Designing a nanobody against thioredoxin, one side chain at a time

The chemical problem at this site on thioredoxin is how to cover a mixed surface built largely from loops. A tryptophan, prolines and other nonpolar residues lie close to an aspartate, an arginine and an asparagine. A binder has to bury the greasy parts while finding partners for the polar groups that lose their water.

The target sequence: MALEITDATFDEVVLKSDKPVVVDFWAAWCGPCRMVGPIIEEVSAEYDGKAVVGKVDVDANQEFAAKYGVRNIPTVLVFKNGEIVNRQVGVSPKKVYTDAIDAVL

The starting nanobody (VHH): QVQLVESGGGLVQAGGSLRLSCTASGYTGPIDRFAWYRQAPGKERELVAAILKDLTTTYADSVKGRFTISRDNTKNTVSLQMDSLKPEDTAVYYCNAEVFDAEYGSMESFWGQGTQVTVSS

Folding the sequences together gives this model.
Amino acid sequence: MALEITDATFDEVVLKSDKPVVVDFWAAWCGPCRMVGPIIEEVSAEYDGKAVVGKVDVDANQEFAAKYGVRNIPTVLVFKNGEIVNRQVGVSPKKVYTDAIDAVL
Amino acid sequence: QVQLVESGGGLVQAGGSLRLSCTASGYTGPIDRFAWYRQAPGKERELVAAILKDLTTTYADSVKGRFTISRDNTKNTVSLQMDSLKPEDTAVYYCNAEVFDAEYGSMESFWGQGTQVTVSS
Repeated sequence: MALEITDATFDEVVLKSDKPVVVDFWAAWCGPCRMVGPIIEEVSAEYDGKAVVGKVDVDANQEFAAKYGVRNIPTVLVFKNGEIVNRQVGVSPKKVYTDAIDAVL
Repeated sequence: QVQLVESGGGLVQAGGSLRLSCTASGYTGPIDRFAWYRQAPGKERELVAAILKDLTTTYADSVKGRFTISRDNTKNTVSLQMDSLKPEDTAVYYCNAEVFDAEYGSMESFWGQGTQVTVSS
């Protein structure tokens, strides 16, 4: 199950992680976000122990969406060693996300 | 590109009222979501109220019963009626518009420049 990531937890969960981290920036009112959410949950289950998979609700958590220039939701960022290594804007097939993780495992 | 023009900020005594207004231009369809956010000095920006195209509303707990968001879809205008104002409502208030972007299958966010609201005790 994908983690809930907040402004308070982002540094520890995402930036200090020793694994790749997939972050889904979303909001409940966002129609396209509801298409990505189930895909992100599948990825979370498949990569348990290999990657951290989490979600940031941008209505409640503004800091890191602003820092990383997230002007569109959904946006999925993949982090490795505290740095962005992949950015996907909008709805993408599951393979796009799994390929991005595999590239930095 | 969507452009947002805000008005209605100012200085008001505690217990008073203000009405903020924001008009979106540069877009021919109705805006999918309008929202008001605020940022007080030294604090993070927070959602105050939002209203969808179908007029569904959301309010922060701190403003429920005191603030009312409304919109005019024909003019793409959003308003925030702020009643029973408190000193803790002092902040810069930002108009936000979210628009569906079919190219990416995403909601794109646009922001106004902000308007200062100051509530004196």

Residues are numbered sequentially along each chain, not by an antibody scheme. Nothing here is measured in a lab: the structures and all effects on binding come from computation.

At the start, the binder's CDR3 makes backbone hydrogen bonds from Met107 and Ser109 to the target's Ile73 and Arg71, and also reaches the target's Trp29, Pro32, Asn72 and Val89. In CDR1, the binder's Arg33 lies against Trp29 and forms a salt bridge with the target's Asp59, while framework residues meet the target around Asp59 and Gln62. Each mutant is made from the best design so far, the current lead, and compared with it. Every change is in the binder.

1. S109W ranks far lower than the starting design. The binder's Ser109 makes a backbone hydrogen bond to the target's Arg71, and with tryptophan here the model finds no reliable docking arrangement. A backbone bond needs the chains close together, so a plausible reading is that the indole is too bulky to allow it. Serine stays.

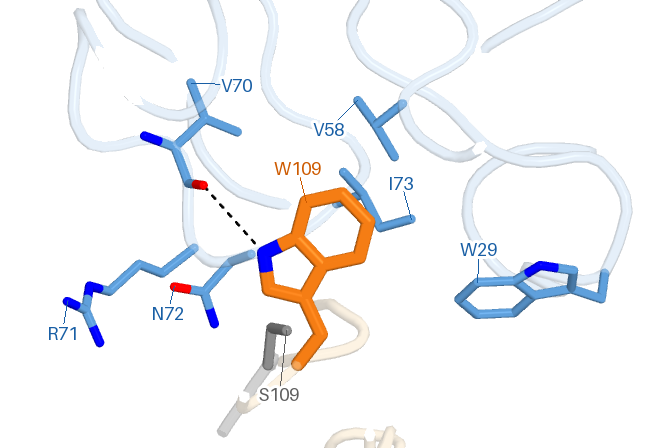
S109W near the target's Trp29, Arg71 and Ile73, with the old side chain gray, the new one orange and target residues blue. Dashes in these pictures mark polar contacts in a single prediction; the text counts only contacts that most of the models share.

2. With S106G, predicted binding is much weaker. The binder's Ser106 hydrogen-bonds to the target's Asn72, whereas the glycine version cannot be placed with confidence. Glycine removes the side chain and makes the backbone more flexible, and this mutant cannot tell us which matters. The change is dropped.

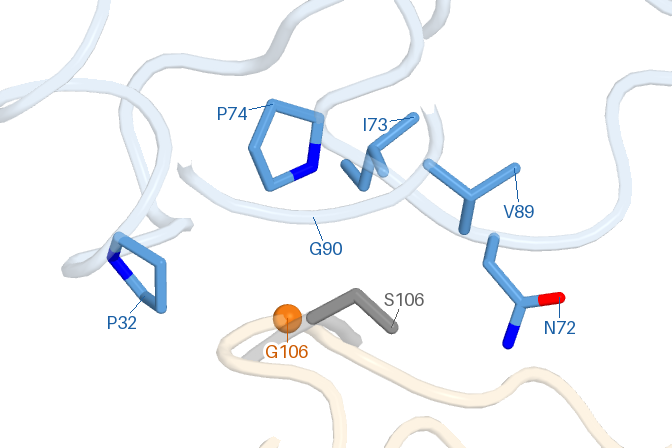
S106G with the target's Asn72, Ile73 and Val89.

3. S109A ranks higher and becomes the current lead. Alanine keeps the backbone hydrogen bond to the target's Arg71, although the salt bridge from the binder's Glu108 to that arginine is lost. The contacts do not explain the gain. Perhaps a small nonpolar group suits this spot better than a hydroxyl that has to shed water.

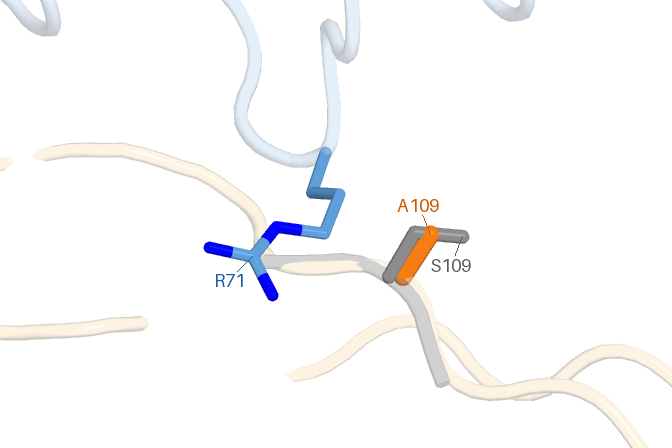
S109A beside the target's Arg71.

4. Predicted binding is weaker with M107Q. The binder's Met107 rests against the target's Trp29, Cys30 and Pro32. Glutamine keeps the first two, along with the backbone bond to the target's Ile73, but loses Pro32. The side chains are similar in length, so the likely trouble is a polar amide in surroundings that suit a thioether. Methionine stays.

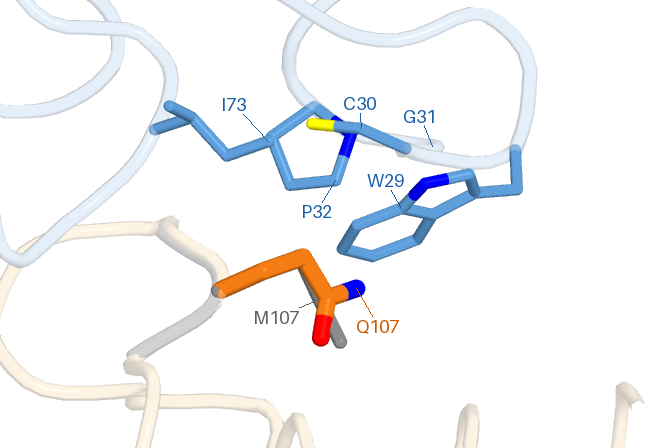
M107Q with the target's Trp29, Cys30, Pro32 and Ile73.

5. S106Y ranks about level with the current lead and is not kept. Tyrosine gives up serine's hydrogen bond to the target's Asn72 and instead lies against Asn72, Val89 and Gly90. New hydrogen bonds involving backbone link the binder's Leu47, Gly105 and Met107 to the target's Gln62, Val91 and Asn72, respectively, while the binder's Tyr37, Tyr104 and Glu108 lose packing. This looks like an even trade, and it suggests that the serine's hydrogen bond is replaceable.

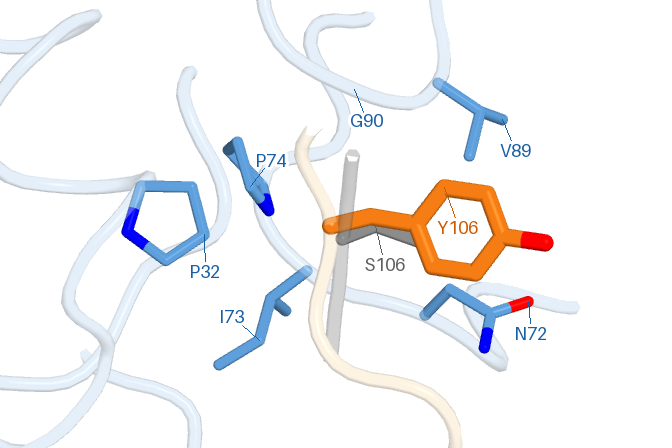
S106Y with the target's Asn72, Val89 and Gly90.

6. Y104F leaves predicted binding essentially unchanged. Both rings sit against the target's Val89, and phenylalanine adds a backbone hydrogen bond to the target's Val91 without any apparent benefit. The hydroxyl of the binder's Tyr104 seems to contribute little, but the current lead keeps it.

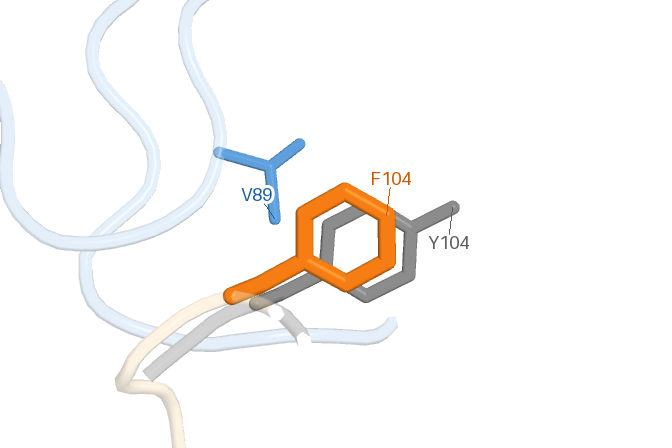
Y104F beside the target's Val89.

7. L52Y drops far down the ranking. In the current lead, the binder's Leu52 in CDR2 touches the target's Trp29; with tyrosine, no trustworthy complex emerges. An aromatic partner for tryptophan is chemically reasonable, but this position may lack room for a long, rigid ring. Leucine is retained.

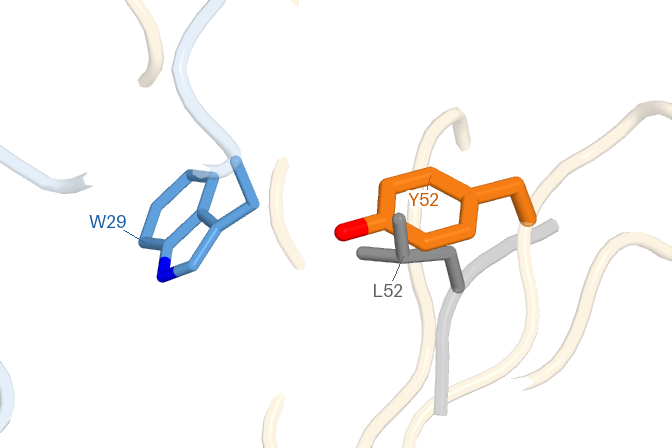
L52Y beside the target's Trp29.

8. A109L weakens predicted binding. Leucine preserves the backbone bond to the target's Arg71 and adds contact with Ile73. Elsewhere, the binder's Arg33 loses its salt bridge to the target's Asp59, and the binder's Tyr37 shifts its packing from Gln62 to Asp59. The larger side chain may be nudging the whole binder aside, which would fit the tryptophan result. Alanine stays.

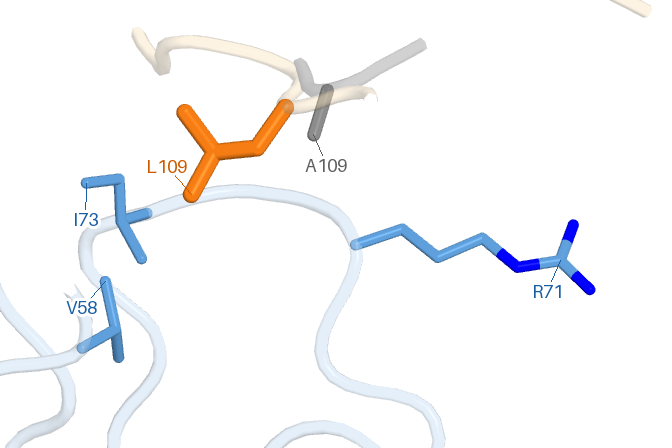
A109L with the target's Val58, Arg71 and Ile73.

9. For G105F, predicted binding is stronger, making this the current lead. The binder's Gly105 only grazes the target's Pro32, Pro74, Gly90 and Val91, whereas phenylalanine settles against Pro32, Met35 and Val91. The ring probably covers a hydrophobic patch that glycine leaves open. The binder's Asp101 also gains a hydrogen bond to the target's Asn72, and the salt bridge from the binder's Glu108 to Arg71 returns, so the benefit may extend along the loop.

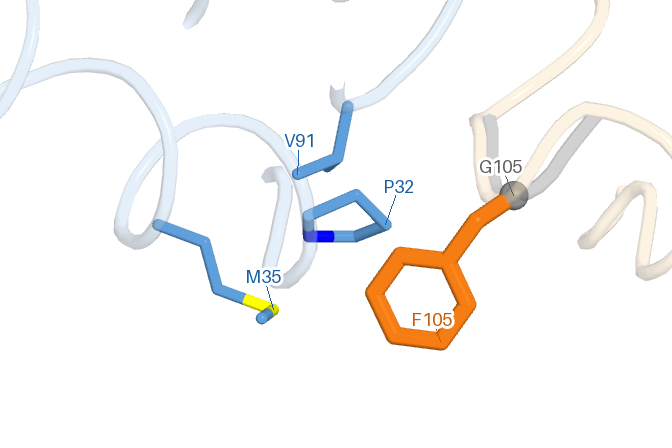
G105F with the target's Pro32, Met35 and Val91.

10. M107Q, now made alongside Phe105, ranks far lower. As before, glutamine holds on to the target's Trp29, Cys30 and Ile73 but loses Pro32. The contacts do not show why the penalty is larger this time, though a polar group could be costlier with the new ring also covering Pro32. The binder keeps Met107.

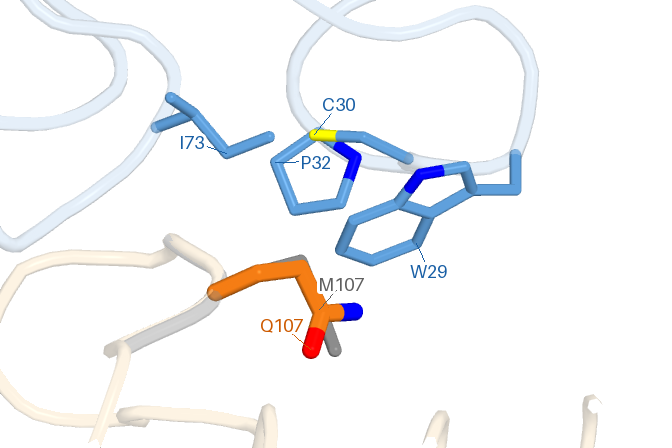
M107Q with the target's Trp29, Cys30, Pro32 and Ile73.

11. F100L gives weaker predicted binding. The binder's Phe100 lies against the target's Pro32, which leucine hardly reaches. Aromatic faces pair well with proline rings, and a shorter, branched side chain is probably a poor substitute in this arrangement. The change is discarded.

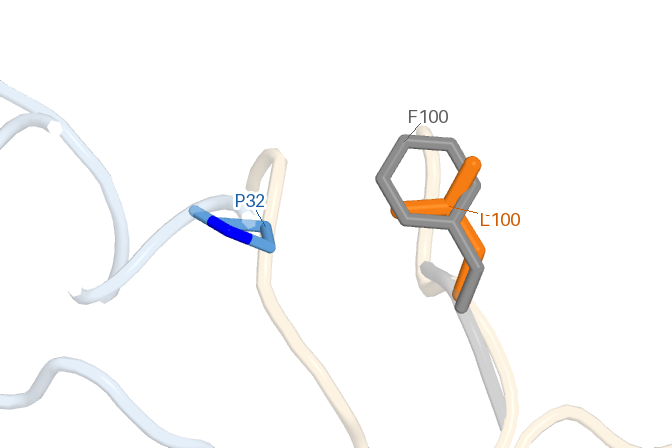
F100L beside the target's Pro32.

12. S106T ranks below the current lead. Threonine keeps the hydrogen bond to the target's Asn72 and adds packing with Asn72, Ile73 and Val89. However, the binder's Asp101 loses its bond to Asn72, its Tyr104 leaves Val89, and its Glu44 comes near the target's similarly charged Asp7. Since the much larger tyrosine was tolerated in an earlier lead, branching next to the backbone is a likelier problem than size. Serine stays.

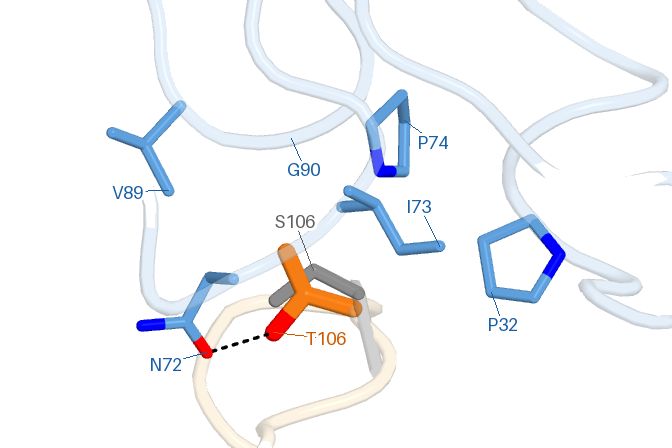
S106T with the target's Asn72, Ile73 and Val89.

13. Predicted binding is much weaker with R33K, so arginine is kept. Lysine still touches the target's Trp29 and forms the salt bridge to Asp59. The binder's Leu47 loses contact with Asp59 and its Glu44 approaches the target's Asp7, but these shifts hardly account for so large a drop. Arginine's flat guanidinium can stack on an indole while hydrogen-bonding to a carboxylate, a combination lysine may be unable to match.

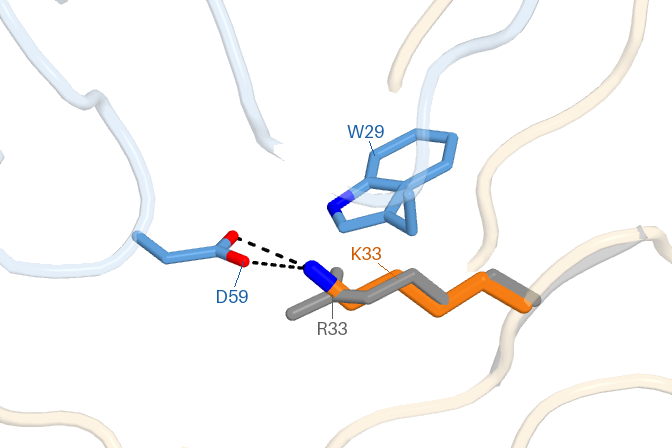
R33K with the target's Trp29 and Asp59.

14. E98I ranks lower and is set aside. Like the binder's Glu98, isoleucine touches the target's Trp29, and it picks up no new partner. Again the binder's Leu47 leaves the target's Asp59, and its Glu44 nears Asp7. Simply making this position hydrophobic is apparently not enough.

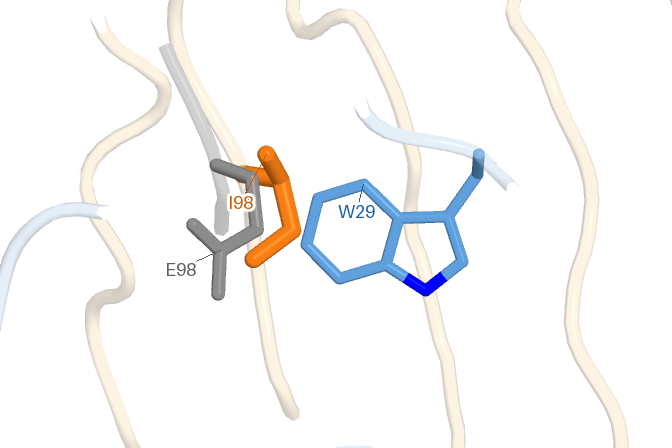
E98I beside the target's Trp29.

15. S106D makes predicted binding far weaker. The binder's Ser106 hydrogen-bonds to the target's Asn72, but the aspartate mutant has no dependable bound structure to inspect. A charge may be hard to accommodate near the target's Ile73 and Val89, especially in an already acidic CDR3. Serine remains.

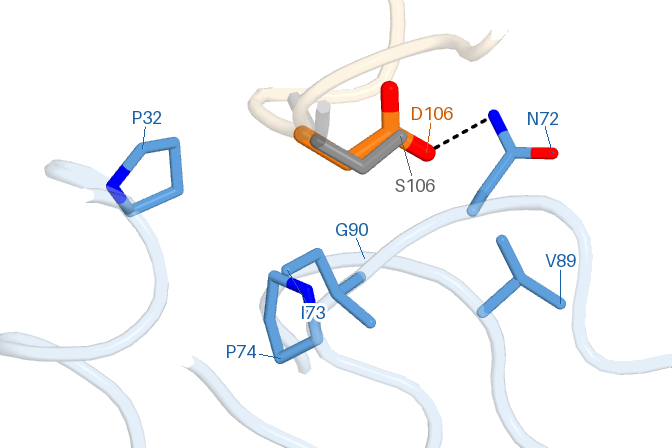
S106D with the target's Asn72, Ile73 and Val89.

16. E98Y ranks higher and takes over as the current lead. Tyrosine keeps glutamate's contact with the target's Trp29 and extends to Ile73. The binder's Tyr37 gains a hydrogen bond to the backbone of the target's Asp59, and its Trp111 meets Gln62, while its Leu47 and Phe100 lose contact with Asp59 and Pro32, respectively. Given the isoleucine result, the ring's reach and flat shape probably matter more than removal of the charge.

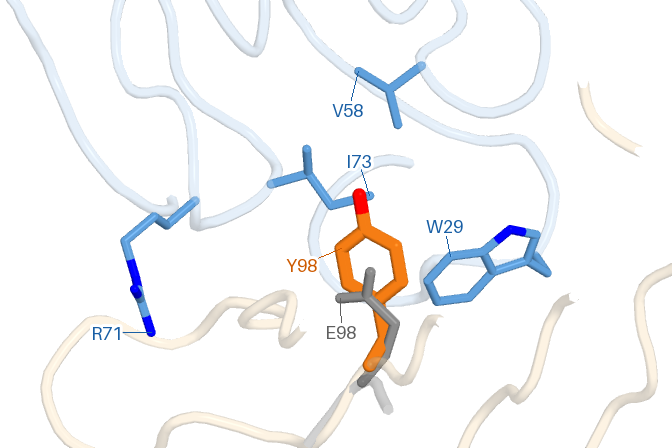
E98Y with the target's Trp29, Arg71 and Ile73.

The best design overall carries E98Y + G105F + S109A. It ranks far above the start, and its interface is predicted with confidence.

The final sequence: QVQLVESGGGLVQAGGSLRLSCTASGYTGPIDRFAWYRQAPGKERELVAAILKDLTTTYADSVKGRFTISRDNTKNTVSLQMDSLKPEDTAVYYCNAYVFDAEYFSMEAFWGQGTQVTVSS

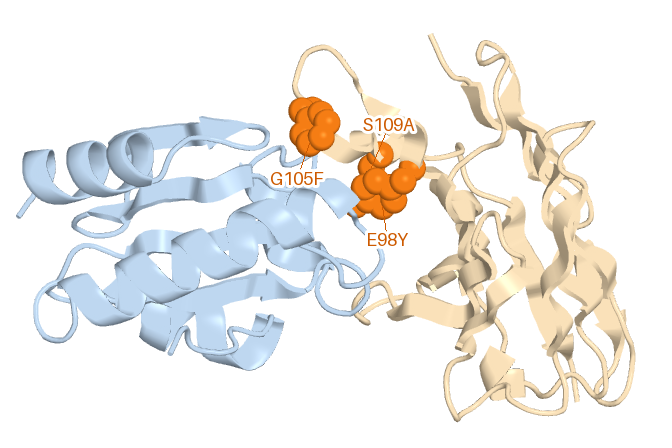
The whole final complex, with the target pale blue, the binder pale orange and side chains that differ from the start as orange spheres.

So what does this target want? The predictions favor a binder that surrounds the target's Trp29 and covers the nonpolar surface beside it. On the binder, that means tyrosine at 98 to span Trp29 and Ile73, methionine at 107 against Trp29, Cys30 and Pro32, and phenylalanine at 105 over Pro32, Met35 and Val91. Leucine is preferred to tyrosine at 52, and either phenylalanine or tyrosine serves at 104. Phenylalanine beats leucine at 100, although its contact is absent from the final model.

For the polar part, the predictions favor the binder's Arg33 between Trp29 and Asp59, and backbone hydrogen bonds from binder positions 107 and 109 to the target's Ile73 and Arg71, with a small alanine at 109. Serine suits 106, beside the target's Asn72, and tyrosine did about as well before Phe105 was added.

In the binder, they argue against bulk at 109, glutamine at 107, lysine at 33, isoleucine at 98, and glycine, threonine or aspartate at 106. Extra packing is favored where it appears to fill open space, and disfavored where it seems to unsettle the polar contacts already in place.